User: The target is a transcriptional regulator of the AlpA family from the Rhizobium/Agrobacterium group, and the binder is a 94-residue minibinder.

Target sequence: MHKFDNPNALLTLEEVAEYVGCARSTVYRLVAEGELPRFFKIGKINFMRVATLRTFIEKREQSALAA

Starting binder sequence: SIELERLKRKIKKMLEALRKAKKTLKNGGLEPVESVLEEMFEIMQEMQDLLEENPDNEELKELYKVYVKVFIKNAKKFEKELKKYKKEHGLESQ

Structure prediction before any mutation:
Amino acid sequence: MHKFDNPNALLTLEEVAEYVGCARSTVYRLVAEGELPRFFKIGKINFMRVATLRTFIEKREQSALAA
Amino acid sequence: SIELERLKRKIKKMLEALRKAKKTLKNGGLEPVESVLEEMFEIMQEMQDLLEENPDNEELKELYKVYVKVFIKNAKKFEKELKKYKKEHGLESQ
């Protein structure tokens, strides 16, 4: 079972980059532009739940199809 | 505003830290720049919170645009240097 298949799994910034298929600097830019959700911290590490990322992507997809 | 002035002081300190950290980049020291960029990312998200609370603050909008431009430029530079480091040490990802 891959971590990306668990909606409650926490993704690091590197893992979000892997999920999306882009460079880490691109993840930073997309968050800055509102094209990805914001991260939250546990200790010093930024995390994003798989479910959060999926829901955001689905909303973006729906917006593009409705246009 | 008081929050905006505190933020400006944070940004000033962070840019000074970035300048110091970039000196290590010349010598192949990647960790200090990475650490500063992670803190810059946190400040960026703090600015996003403030913008949501103050959507009509034009000074904050302009500060955000400038800050993001500096942040992304340096994040791309770091990524380039990291890629060079990986090539030199046989760590290039597939």

Both the structures and the binding effects discussed here are computer estimates, and none of them has been tested in the lab. Round one is Q94N, at the binder's C-terminal end, in a loop. Q94 has no steady contact with the target. What verdict would you give Q94N for binding?

Expert: Neutral; predicted binding is flat, so the starting design remains the parent, meaning the best design so far. N94 has no steady target contact either. Swapping one polar amide side chain for a slightly shorter one, away from the interface, probably gives the target nothing new to respond to.

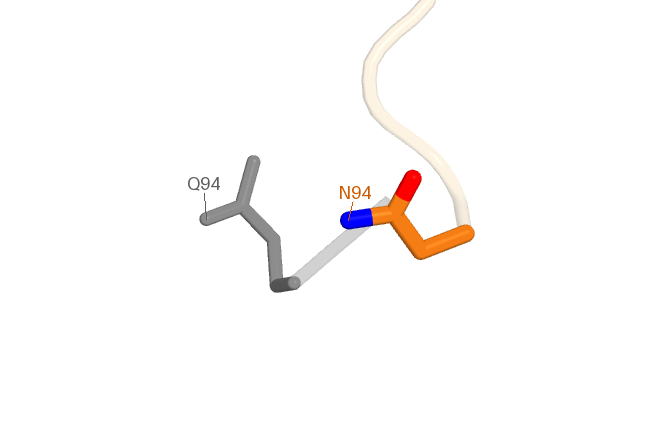
Q94N close-up, with the old side chain in gray and the new one in orange; no residue of the target, which is colored blue, lies close enough to be drawn. These views use one predicted model apiece and draw its polar contacts as dashes; the discussion ignores those that don't recur across predictions.

User: Round two is E79K, on the binder's helix 3. In the parent, E79 hydrogen-bonds to target S25. Is E79K something I'd regret ordering, binding-wise?

Expert: Probably; binding is predicted to get much worse, and the parent stays as it was. The model finds no placement of this variant that it trusts, so there are no reliable new contacts to read. Charge offers a likely reason: target R24 is close to this spot, and a lysine brings a second positive charge where the glutamate had a negative one.

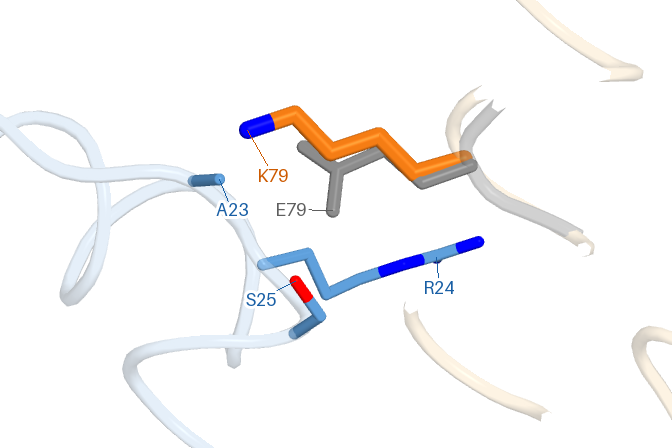
E79K close-up, with the variant laid onto the earlier design's pose and target residues A23, R24 and S25 shown.

User: Round three is E34D, on helix 2. E34 forms a salt bridge with target R24. How would you evaluate its effect on the binder's affinity for the target?

Expert: There is no discernible effect on predicted affinity, and the parent is unchanged. D34 keeps the salt bridge with target R24. The whole pose shifts a little, though: binder E42 and Q45 each gain a hydrogen bond to target N46 and E38 now rests on target Y28, while F41, E42 and M44 each give up a contact. Keeping the negative charge is probably what matters here, and the gains and losses elsewhere seem to cancel out.

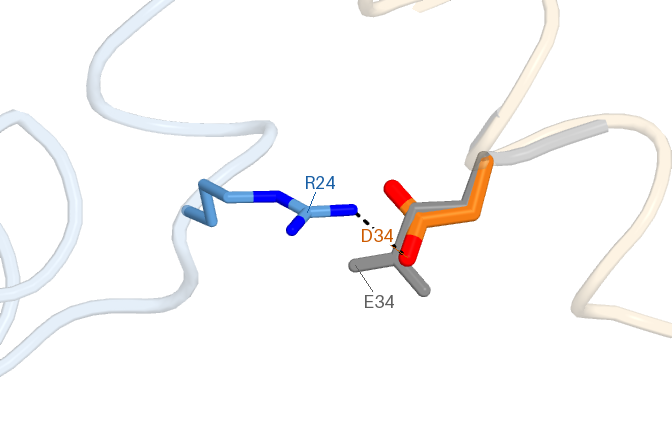
E34D close-up, with the old binder laid onto the new pose and target residue R24 shown.

User: Round four is Q48F, also on helix 2. The Q48 side chain hydrogen-bonds to the backbone of target V31 and lies against target R38. What's your verdict on this one?

Expert: Neutral; modelled binding stays level and the parent is kept. F48 still lies against target R38 but has no hydrogen bond to V31. Elsewhere, binder E42 picks up a hydrogen bond to target N46. The phenylalanine's extra bulk may make up for the lost polar contact, though the contacts alone can't settle that.

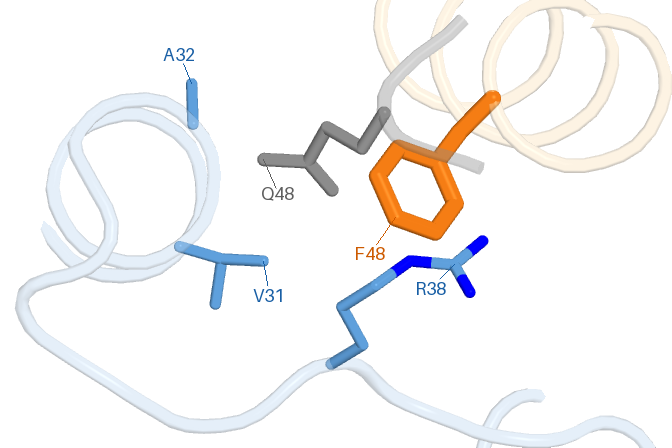
Q48F close-up, with target residues V31, A32 and R38 shown.

User: Round five is F41R, on helix 2. F41 sits among target L13, Y28, V31, F39 and N46. Would I regret ordering F41R?

Expert: Probably; the prediction is a large loss of binding, and the parent stands. No trustworthy pose comes out for this variant, so its new contacts are unknown. The likely problem is polarity: most of the target residues around F41 are greasy, and a charged arginine is a poor replacement for a phenylalanine among them.

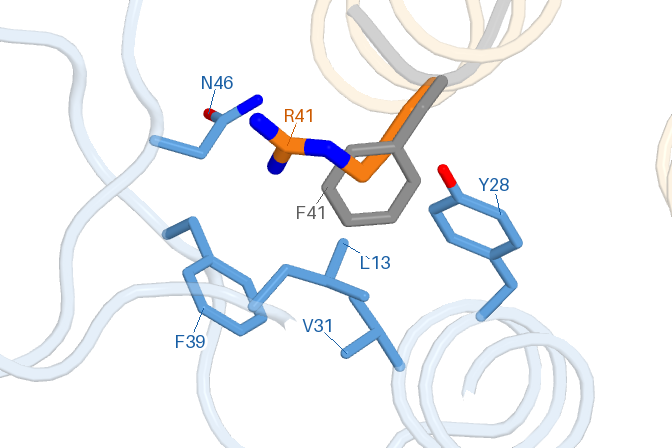
F41R close-up, with the variant laid onto the earlier design's pose and target residues L13, Y28, V31, F39 and N46 shown.

User: Round six is K76L, on helix 3. K76 only grazes target S25. What does K76L do to affinity?

Expert: Nothing discernible, by the predictions, so the parent carries on. L76 makes a firmer contact with target S25, and binder E42 gains a hydrogen bond to target N46. Serine is small and polar, so leucine probably earns little by resting against it.

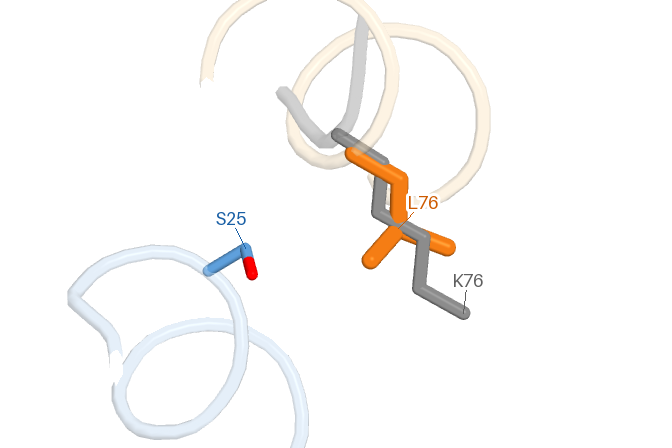
K76L close-up, with target residue S25 shown.

User: Round seven is V68R, on helix 3. V68 lies against target A32. What verdict would you give V68R?

Expert: Favourable; binding is predicted to go up, and V68R is carried forward in the new parent. The R68 side chain hydrogen-bonds to the backbone of target A32, which valine's hydrocarbon side chain cannot do. That is a plausible source of the gain, but not a proven one, because the pose shifts as well. Binder E42 and Q45 gain hydrogen bonds to target N46 and E38 reaches target Y28, while F41 loses its contacts with L13 and N46, and E42 no longer lies against K41.

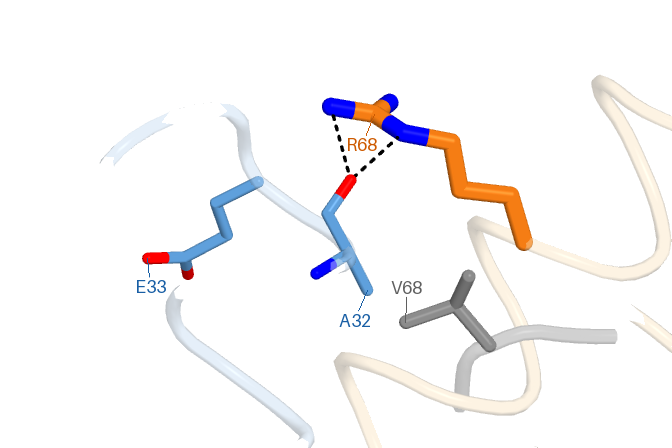
V68R close-up, with target residues A32 and E33 shown.

User: Round eight is D49T, on helix 2, tested on that new parent. D49 forms a salt bridge with target R38. Is D49T one to regret?

Expert: Not really; predicted binding is unchanged, and the parent stays the same. T49 has only a marginal contact with target R38, so the salt bridge is gone. One possible explanation is that binder E52 also pairs with R38, which could make D49's charge partly redundant.

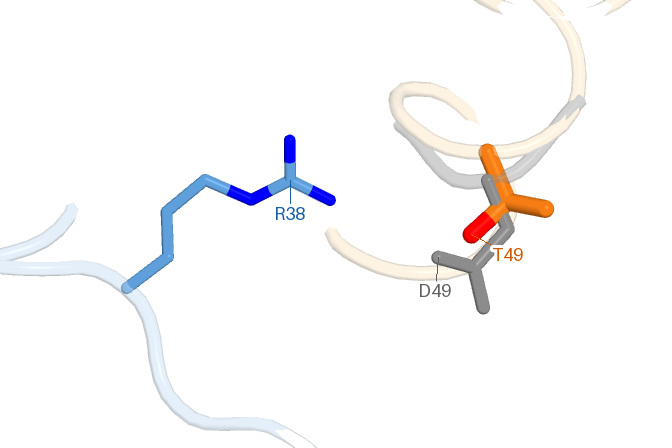
D49T close-up, with target residue R38 shown.

User: Round nine returns to position 68 with R68A. In the parent, the R68 side chain hydrogen-bonds to the backbone of target A32. How does R68A affect affinity?

Expert: Predicted affinity decreases, so R68 stays in the parent. A68 has little more than a glancing contact with target A32. Alanine is short and nonpolar and cannot replace that hydrogen bond, which supports the idea that the arginine side chain contributes something here.

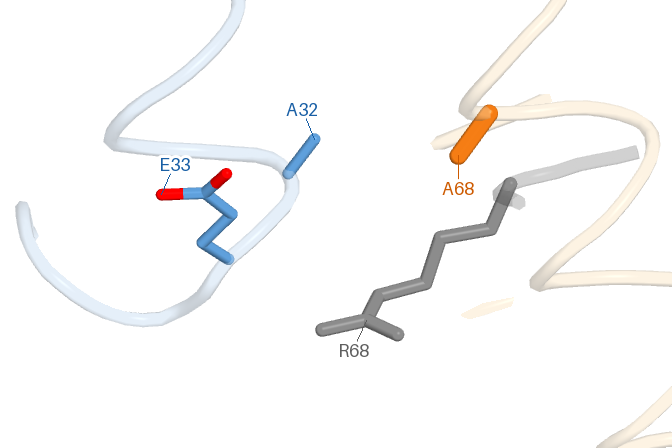
R68A close-up, with target residues A32 and E33 shown.

User: Round ten is F71H, on helix 3. F71 lies against target Y28 and A32. What's the verdict?

Expert: Unfavourable; binding is predicted to drop sharply, and the parent is retained. H71 still touches target Y28 but loses A32. Histidine is aromatic too, but it is smaller and more polar than phenylalanine, so it probably suits this greasy contact less well. The lost contact looks modest beside the size of the predicted drop, so that explanation may be incomplete.

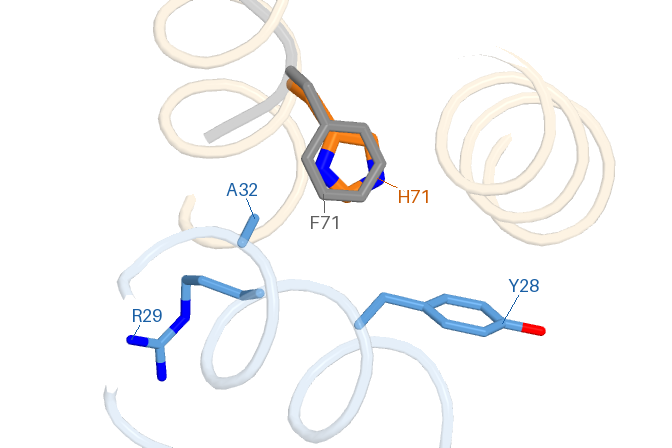
F71H close-up, with target residues Y28, R29 and A32 shown.

User: Round eleven is E34A, back on helix 2. E34 pairs with target R24 in a salt bridge. Would ordering E34A be a mistake for binding?

Expert: Not by this estimate; binding is predicted to hold steady, and the parent doesn't change. A34 has no steady contact with the target, so the salt bridge is lost outright. The inference is that this bridge adds little to predicted binding, which also fits the flat result for E34D.

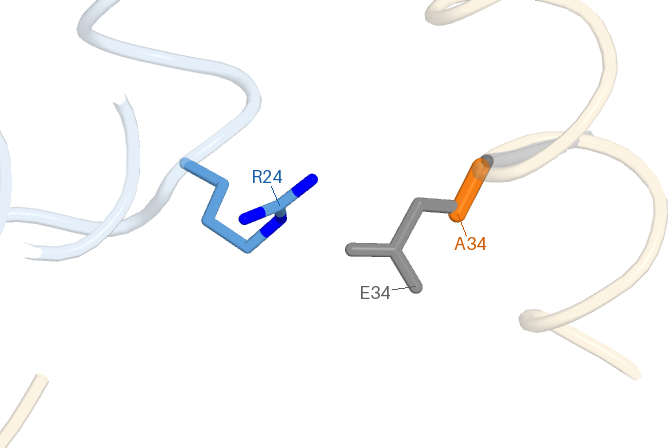
E34A close-up, with target residue R24 shown.

User: Round twelve is D49E. D49 has its salt bridge with target R38, and glutamate has the same charge on a longer side chain. What happens to affinity?

Expert: No discernible change is predicted, and the parent is kept. Despite its matching charge, E49 makes no steady contact with the target, and neighboring binder residue Q48 loses its hydrogen bond to R38. As with D49T, the binder seems to manage without this particular salt bridge, perhaps because E52 still covers R38.

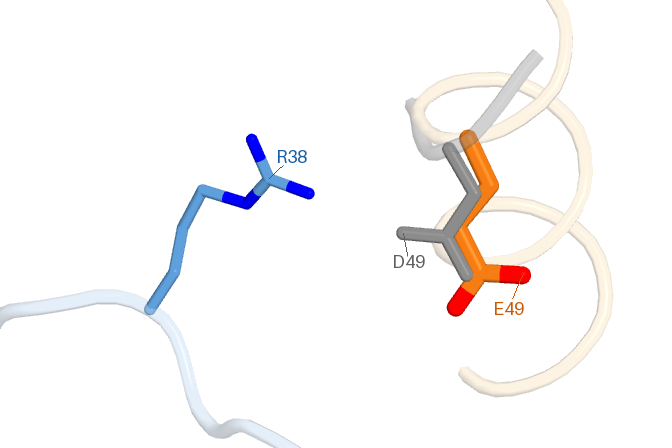
D49E close-up, with target residue R38 shown.

User: Round thirteen is E42F, on helix 2. E42 forms a salt bridge with target K41 and a hydrogen bond to target N46. What verdict does E42F get?

Expert: Unfavourable; the model expects a large loss of binding, and the parent stands. F42 lies against target L13 and N46, and the Q45 side chain gains a hydrogen bond to the backbone of F39, while binder I72 loses its contact with R29. The new greasy contact evidently doesn't compensate. A likely reason is that phenylalanine has no charge to pair with K41.

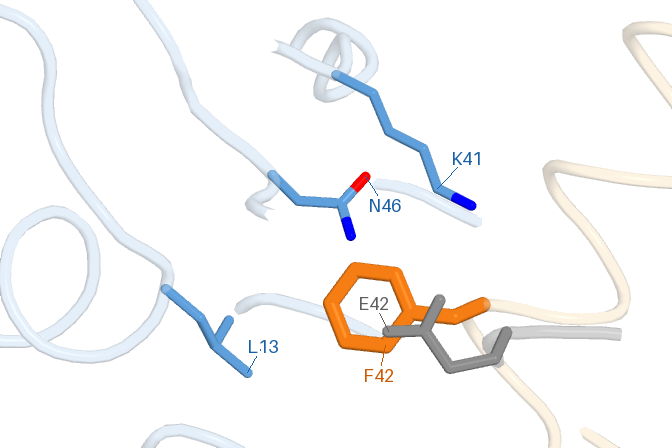
E42F close-up, with target residues L13, K41 and N46 shown.

User: Round fourteen is E79R, on helix 3. In this parent, E79 hydrogen-bonds to target T26, lies against T26 and R29, and forms a salt bridge with R29. Would I regret E79R?

Expert: Probably; predicted binding falls a long way, and the parent keeps E79. R79 only skims target A23, S25 and T26, and the salt bridge with R29 is gone. Like E79K, this mutation replaces a negative charge with a positive one beside target arginines, so repulsion is a reasonable explanation for both.

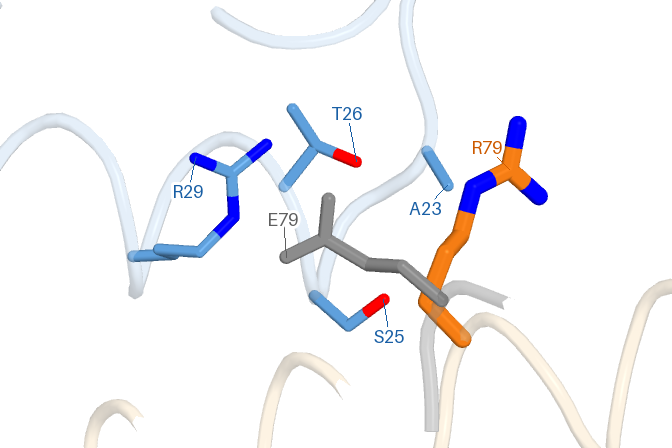
E79R close-up, with target residues A23, S25, T26 and R29 shown.

User: Round fifteen is A75I, on helix 3. A75 lies against target R29. How would you evaluate its effect on affinity?

Expert: Affinity is predicted to increase, so A75I joins V68R in the new parent. I75 keeps the contact with target R29 and adds one with S25, while binder I72 loses its own contact with R29. The larger side chain probably fills space that alanine left open.

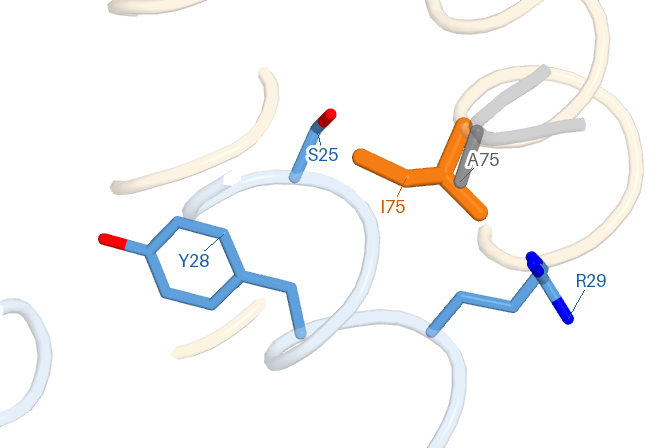
A75I close-up, with target residues S25, Y28 and R29 shown.

User: Round sixteen is E38L, on helix 2. E38 forms a salt bridge with target R24 and also lies against target Y28. What's your verdict on E38L?

Expert: Unfavourable; binding is predicted to go down, and the parent keeps E38. L38 still rests against target Y28, and binder I75 now touches Y28 too, but the salt bridge with R24 is lost. Since the greasy contact survives, the missing negative charge is the likelier cause.

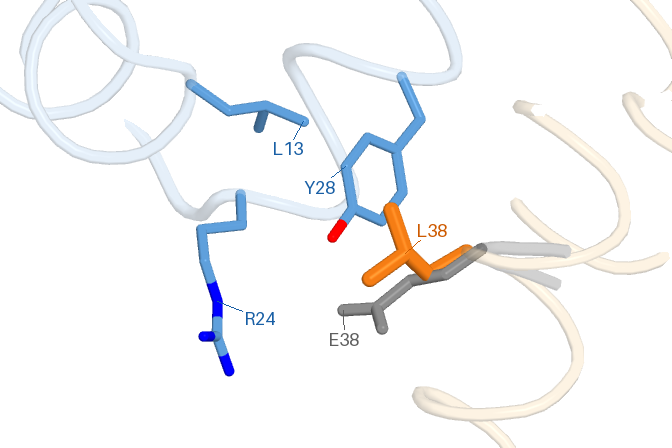
E38L close-up, with target residues L13, R24 and Y28 shown.

User: Round seventeen is K76M, on helix 3. In this parent, K76 lies along target R29. Is K76M one I'd regret?

Expert: Not really; predicted binding is flat, and the parent is unchanged. M76 lies against target R29 just as the lysine did. Methionine is similarly long and flexible, so it can probably stand in for the lysine, whose charge seems to count for little here.

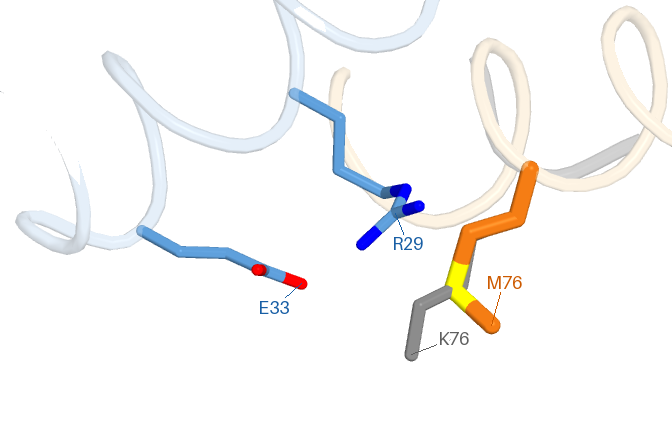
K76M close-up, with target residues R29 and E33 shown.

User: Round eighteen is Q45D, on helix 2. The backbone of Q45 hydrogen-bonds to target R38, and the residue also hydrogen-bonds to target N46. What does Q45D do to affinity?

Expert: It has no discernible predicted effect, and the parent stays. D45 keeps the backbone hydrogen bond to R38 and adds a salt bridge with R38, but it loses the hydrogen bond to N46. One polar contact seems to have been traded for another of similar worth.

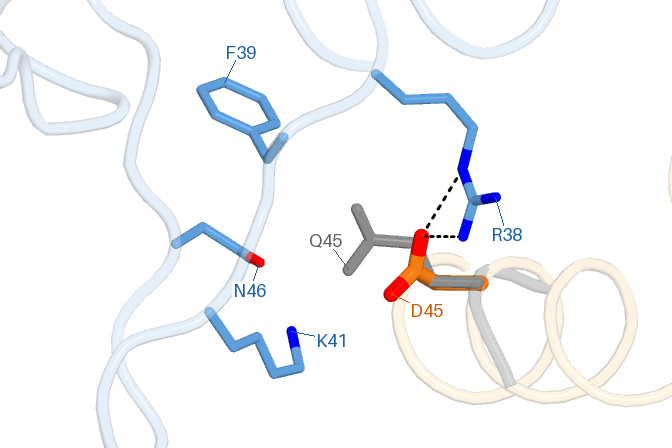
Q45D close-up, with target residues R38, F39, K41 and N46 shown.

User: So which design comes out best overall?

Expert: The parent from round fifteen, which is the starting design plus V68R and A75I. It is predicted to bind better than the start, and the model is confident in its interface.

Final binder sequence: SIELERLKRKIKKMLEALRKAKKTLKNGGLEPVESVLEEMFEIMQEMQDLLEENPDNEELKELYKVYRKVFIKNIKKFEKELKKYKKEHGLESQ

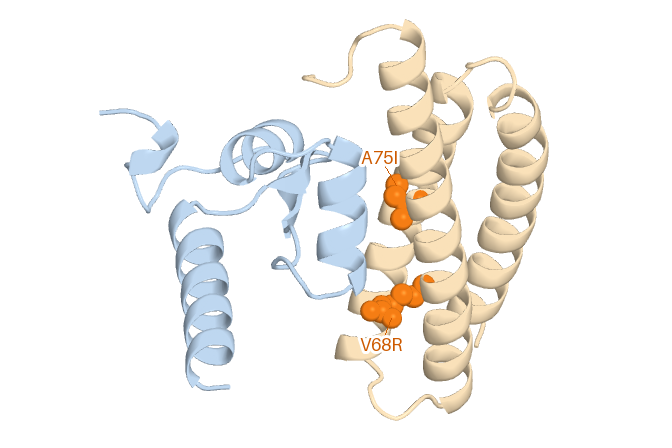
The whole final complex, with the target in pale blue, the binder in pale orange, and the side chains changed from the start, V68R and A75I, as orange spheres.

User: What does this target want from a binder, then?

Expert: The predictions favor a greasy center with negative charge around it. At the center, binder F41 rests against target Y28, V31 and F39, and F71 against Y28 and A32. Both positions appear to want a large, nonpolar aromatic side chain: arginine at 41 and histidine at 71 are each predicted to cost a great deal. Other greasy residues were not tried at either position.

Around that center, the target presents R24, R29, R38 and K41, and acids on the binder suit them. E79 matters most clearly, since both lysine and arginine there are predicted to be far worse. E42, facing K41 and N46, should also stay acidic as far as the evidence goes, because phenylalanine is strongly disfavored. E38, facing R24, loses predicted binding when it becomes leucine.

Not every salt bridge carries weight, though. E34 can become aspartate or alanine, and D49 can become threonine or glutamate, with no predicted change. Counting charge pairs is therefore a poor guide to which residues matter.

Two positions on helix 3 reward a different side chain. Position 68 favors arginine over both valine and alanine, probably because its side chain can hydrogen-bond to the backbone of A32, although the pose shift in round seven leaves some doubt. Position 75 favors isoleucine over alanine, which suggests room for a mid-sized greasy side chain near S25 and R29.

Positions 45, 48, 76 and 94 tolerated the swaps tried, so they may be places to adjust other properties of the binder. Those swaps were tested one at a time, and combining them could behave differently.

What to avoid, on these predictions, is positive charge at 79 or 41, a polar ring at 71, and greasy replacements for the acids at 42 and 38.